Interviewer: The target is the methanolan biosynthesis EpsI domain-containing protein, from bacteria, and the binder is a 73-residue minibinder.
Target sequence: MLLTSVLVHFLSYDKYYEAEAGIRAVKNIPLEFGQWQGKDITLDERIYKILETRSIINRAYRGKNGQEVLLSIVYYPETKVDFHSPEGCLAGRGIQISKSAQTINLTYNKNKVKINLNRLIRQHGGSNELIYYFYKAGDFFGKNYIRMRLNLALNKFGRKERNGSLIRVSSPVFGKDYKSASIILTGFIEDLYPYLYKYL
Starting binder sequence: PKWNERIREDIKELIKVYREKGDEYAPPIAGFLRLYGFSEEVIREFFDYARNVPDDPALEAEFLEWLRRNHQQ
Every effect we discuss is read from a structure prediction model's view of the interface, and no experiment has confirmed any of it. The first step makes a single mutation in the binder's helix 1, D10Q. How does it fare?

Designer: It scores far below the starting design, which therefore stays the incumbent. In the incumbent, the binder's D10 lies against the target's I146. With Q10, the model no longer places the binder with confidence, so there are no new contacts to trust. Glutamine is polar like aspartate but carries no charge, so the lost negative charge may matter. The listed contacts show no charged partner for D10, though, and they don't settle the question.

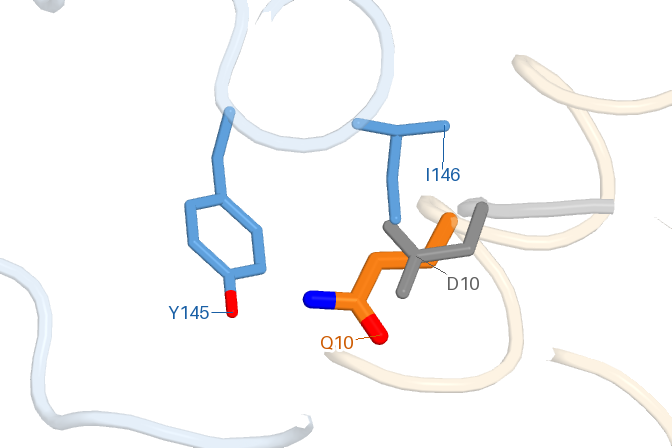
D10Q on the binder, with the old side chain in gray, the new one in orange and the target's Y145 and I146 in blue. The close-ups each come from a single predicted structure, whose polar contacts are dashed; the description keeps to bonds found in a majority of the models.

Interviewer: The next step goes to helix 2 of the binder, with F32V. What happens to the ranking?

Designer: It ranks far worse, and the incumbent is unchanged. F32 has the widest reach of any binder side chain here, touching the target's V81, I146, R149 and L150. V32 keeps only a faint touch on I146 and L150. Valine is still hydrophobic but much smaller and not aromatic, so the likely problem is that it leaves most of that surface uncovered.

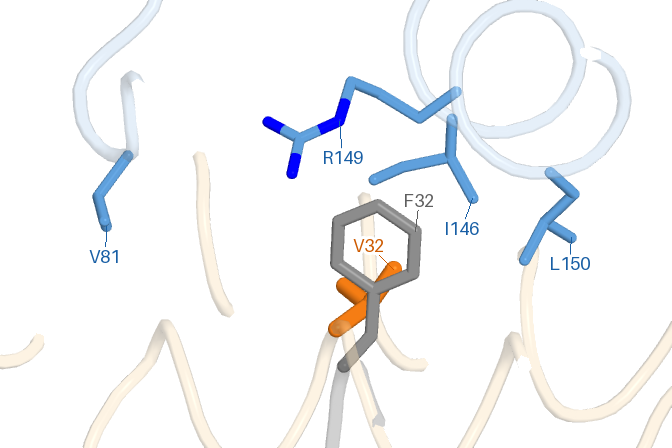
F32V on the binder, shown with the target's V81, I146, R149 and L150.

Interviewer: Nearby on the same helix, the step after that swaps one hydrophobic residue for another of equal size: I29L. Does the model notice?

Designer: Yes, strongly. I29L is expected to reduce affinity by a large margin, so the incumbent stands. The binder's I29 sits against the target's L150, while L29 comes with no reliable placement of the complex. Since size and greasiness are nearly the same, the difference probably lies in side-chain shape. That is a tentative reading, because the contacts alone don't explain so large a drop.

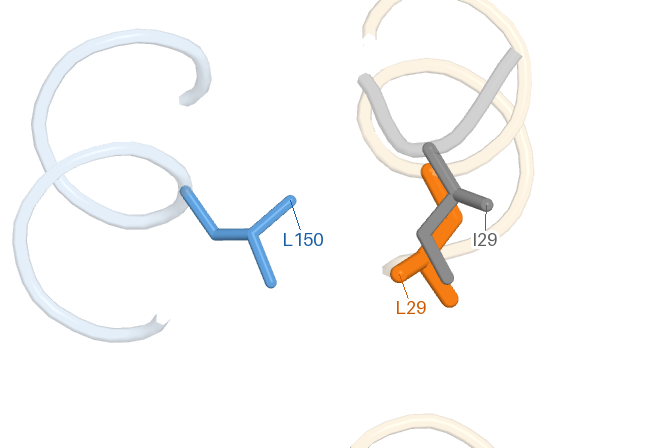
I29L on the binder, next to the target's L150.

Interviewer: Now two mutations arrive together in helix 1, R6H and E13R. What is the result?

Designer: The pair scores far below the incumbent and is not kept. Before the change, R6 hydrogen-bonds through its side chain to the backbone of the target's F83 and also rests on that residue. E13 touches the target's N144, I146 and R147, and forms a salt bridge with R147. Afterwards neither new residue has a dependable position. E13R would put a positive charge where a negative one met an arginine, so repulsion is a plausible cause, but this step can't divide the blame between the two mutations.

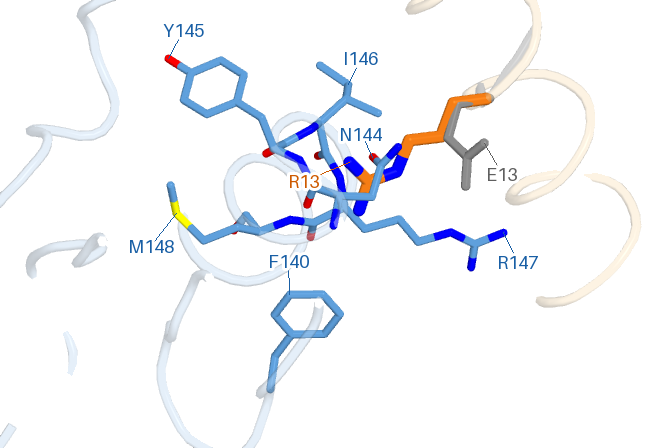
E13R, laid onto the earlier design's pose, among target residues including N144, I146 and R147.

Interviewer: The following step also touches position 13, this time with E13Q, and adds F32R on helix 2. Where does that land?

Designer: Far below the incumbent again, so neither mutation is carried forward. E13 has its salt bridge to the target's R147, and F32 covers V81, I146, R149 and L150. Once both are replaced, the model has no trustworthy pose to offer. F32R swaps an aromatic ring for a positive charge close to the target's own R149, which looks unfavorable, while E13Q gives up a charge. Together they leave open which one does the damage.

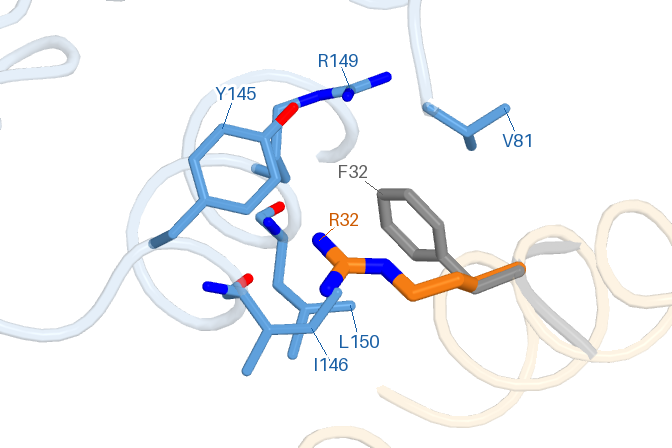
F32R, laid onto the earlier design's pose, with target residues including V81, I146, R149 and L150.

Interviewer: Two more helix 2 mutations come next, P28I and L35Y. How do they rank?

Designer: Far worse as a pair, and the incumbent holds. The binder's P28 lies against the target's L150 and L154, and L35 against V81. With I28 and Y35 in place, confidence in the complex is lost. Both replacements can still make hydrophobic contact, so polarity is not an obvious culprit. Both are bulkier than what they replace, and crowding is one possibility, but the contacts can't confirm it or say which mutation matters.

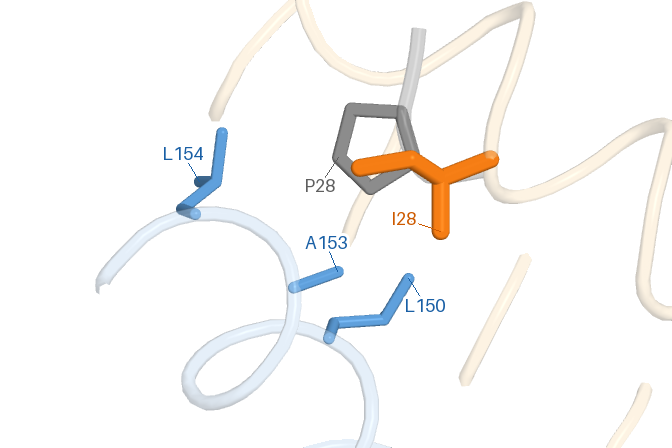
P28I on the binder, beside the target's L150, A153 and L154.

Interviewer: Here E13Q returns, this time as the only mutation. What does it do by itself?

Designer: On its own it ranks far worse than the incumbent, which remains in place. This is informative, because glutamine is almost the same size as glutamate and differs mainly in having no charge. E13 pairs with the target's R147 and touches N144 and I146, whereas Q13 brings no confident binding mode. The natural inference is that the negative charge facing R147 is what this position supplies. It also means E13Q could account for the earlier paired failure without any help from F32R.

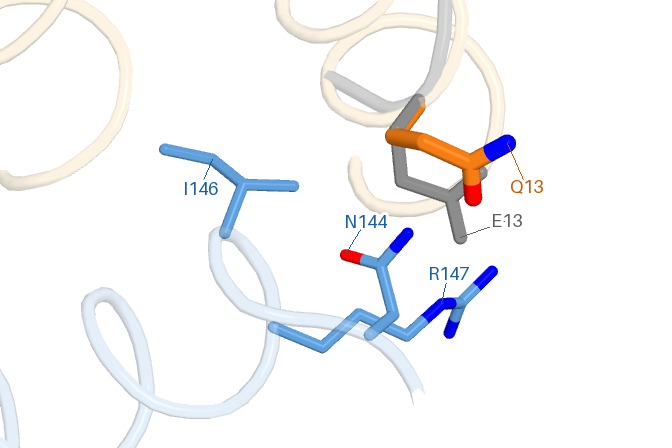
E13Q, laid onto the earlier design's pose, with the target's N144, I146 and R147.

Interviewer: The next step pairs Y36W, toward the end of helix 2, with H71Q in the binder's C-terminal loop. What is the verdict?

Designer: It scores above the incumbent and replaces it, so both mutations are carried forward. The binder's Y36 only grazes the target's V81 and I146, while W36 settles firmly against I146. Tryptophan's larger aromatic surface probably helps there. Position 71 has no steady contact with the target before or after, so the visible gain is at 36, though the two mutations are not separated.

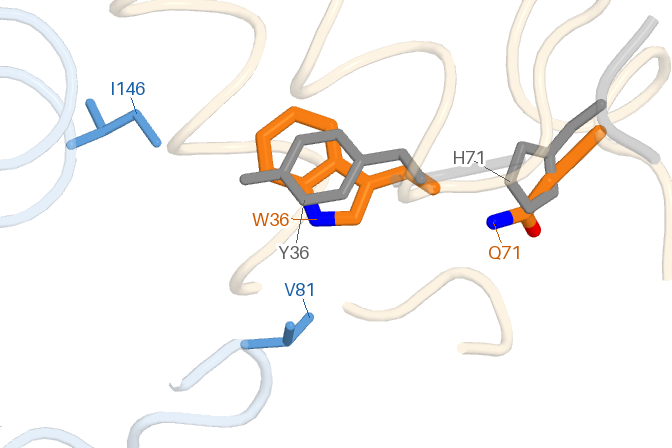
Y36W and H71Q on the binder, with the target's V81 and I146.

Interviewer: On that new incumbent, helix 1 receives L14M. Better or worse?

Designer: Better, and the design with M14 becomes the incumbent. The direct contacts don't change: L14 and M14 both lie against the target's I146 and L150. What differs is elsewhere, where the binder's R6 now forms a salt bridge with the target's D82, and Y25 gains a hydrogen bond to N151. Methionine is hydrophobic and flexible, so it may fit the same patch while letting the neighbors adjust, but that link is a guess.

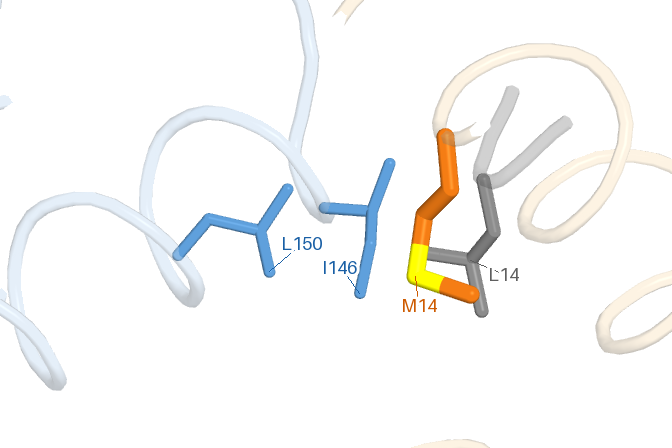
L14M on the binder, with the target's I146 and L150.

Interviewer: Another methionine is tried in helix 1, with I7M. Does it have a similar effect?

Designer: No, it is neutral. I7M ranks level with the incumbent, so it is not adopted. Neither I7 nor M7 has a steady contact with the target. One hydrophobic residue replaces another away from the interface, which fits the lack of any real change.

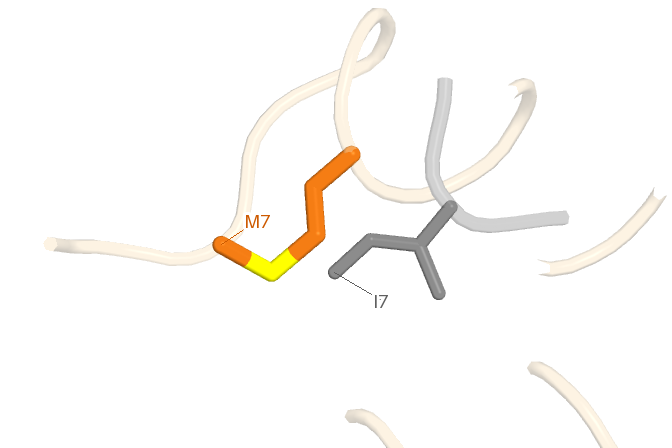
I7M on the binder, with no target residue close enough to be drawn.

Interviewer: Still in helix 1, the next step is V17I, which adds a little hydrophobic bulk. What follows?

Designer: It is expected to reduce affinity, a plain loss but not a collapse, and the incumbent keeps V17. Both V17 and I17 rest on the target's R147 and L150, so the position's own contacts look intact. The cost appears next door, where the binder's M14 loses its hold on L150. The extra bulk of isoleucine may be crowding that shared spot.

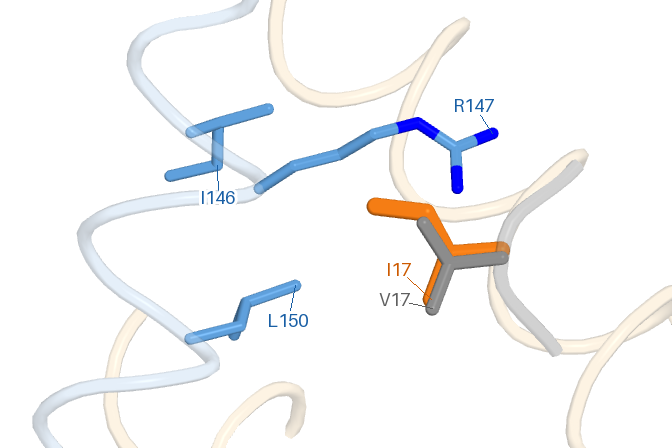
V17I on the binder, with the target's I146, R147 and L150.

Interviewer: Then come R6T at the start of helix 1 and V53T in a loop. Given R6's salt bridge, what does the pair do?

Designer: It ranks better than the incumbent and takes its place, with both mutations kept. That is surprising on contacts alone. R6 pairs with the target's D82, and T6 has no steady contact at all, while position 53 touches nothing before or after. So the contacts don't explain the gain, and the step doesn't show which mutation brings it. It does suggest that the R6 salt bridge is dispensable.

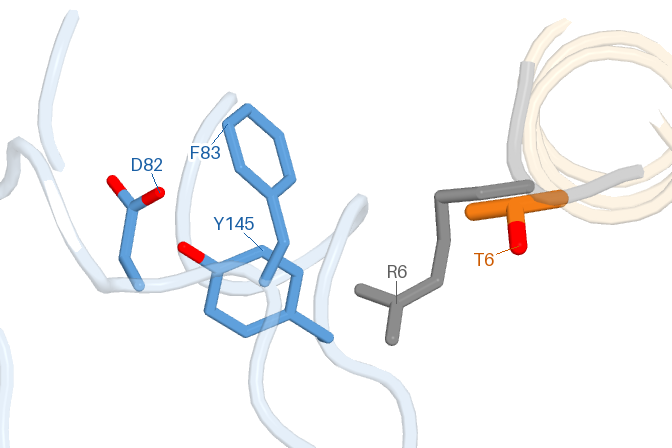
R6T on the binder, near the target's D82, F83 and Y145.

Interviewer: Positions 13 and 29 come up again, now together, as E13S and I29L. How does that score?

Designer: Far below the incumbent, so both are dropped. E13 still holds its salt bridge with the target's R147, and I29 still rests on L150. With S13 and L29, the model loses a confident pose. Serine is short and uncharged, so it can't replace that salt bridge. I29L is already far worse alone in the starting design, so either mutation could be enough.

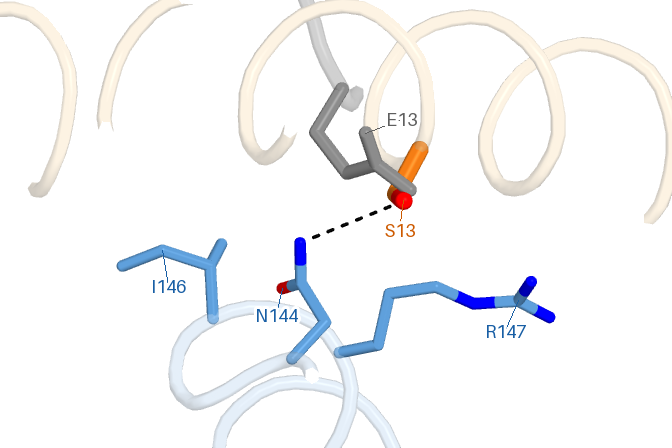
E13S on the binder, with the target's N144, I146 and R147.

Interviewer: The next step puts back two earlier residues, through W36Y and T53V. What does reverting them do?

Designer: It ranks worse, though not drastically, and the incumbent keeps W36 and T53. W36 lies against the target's I146, while Y36 merely brushes it. That matches the earlier gain with tryptophan, and the smaller aromatic surface is the likely reason. Position 53 again has no steady target contact, but as both change at once, its share is unknown.

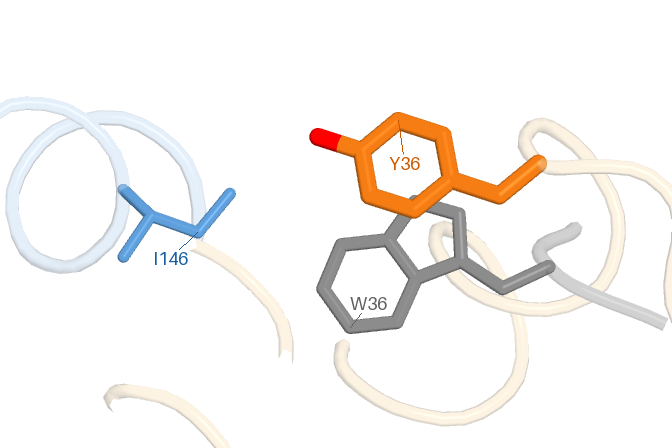
W36Y on the binder, with the target's I146.

Interviewer: And P28K with I29V, side by side on helix 2?

Designer: They score far below the incumbent, which stays as it is. P28 covers the target's L150 and L154, and I29 covers L150. No confident pose survives with K28 and V29. Lysine brings a positive charge to a hydrophobic patch, and valine is smaller than isoleucine, so either could hurt. The step doesn't isolate them.

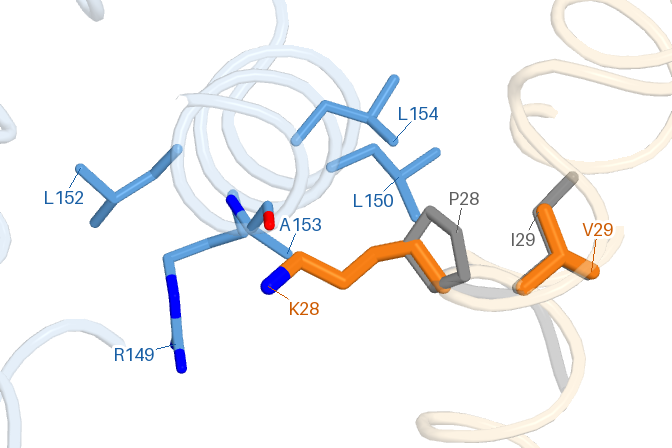
P28K and I29V, laid onto the earlier design's pose, with target residues including L150 and L154.

Interviewer: That was the last step. Which design comes out on top?

Designer: The incumbent carrying R6T, L14M, Y36W, V53T and H71Q. It ranks far better than the starting design, and its predicted interface is confident.
Final binder sequence: PKWNETIREDIKEMIKVYREKGDEYAPPIAGFLRLWGFSEEVIREFFDYARNTPDDPALEAEFLEWLRRNQQQ

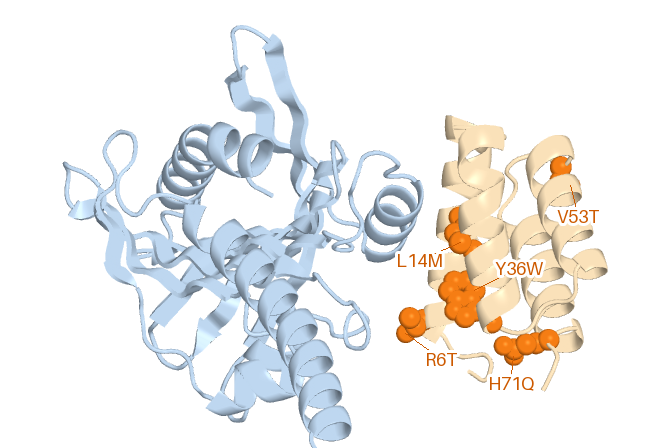
The whole final complex, with the target in pale blue, the binder in pale orange and the side chains that differ from the start as orange spheres.

Interviewer: So what does this target want from a binder?

Designer: The predictions favor two binder helices laid over the target's helical stretch from I146 to L154, with hydrophobic cover and a well-placed negative charge.

On helix 1, position 13 wants glutamate facing R147. Neutral glutamine fails there alone, and arginine and serine fail in company. E20 also pairs with R147, but no step tests it. D10 is best left as aspartate, though the reason is unclear. Position 14 wants a hydrophobic side chain, with methionine ahead of leucine, and position 17 favors valine over the bulkier isoleucine.

On helix 2, position 32 wants a large aromatic. Valine is too small, and arginine fails alongside E13Q. Position 29 favors isoleucine: leucine fails alone, and valine fails beside P28K. P28 covers L150 and L154, and both steps that change it do badly, but never by themselves. Position 36 seems to prefer tryptophan over tyrosine, against I146, and Y25 adds an untested hydrogen bond to N151.

What to avoid is losing the charge at 13, shrinking the ring at 32, or assuming that similar hydrophobic residues are interchangeable. A visible salt bridge isn't always essential either, since the design improves in the step that removes the one at R6.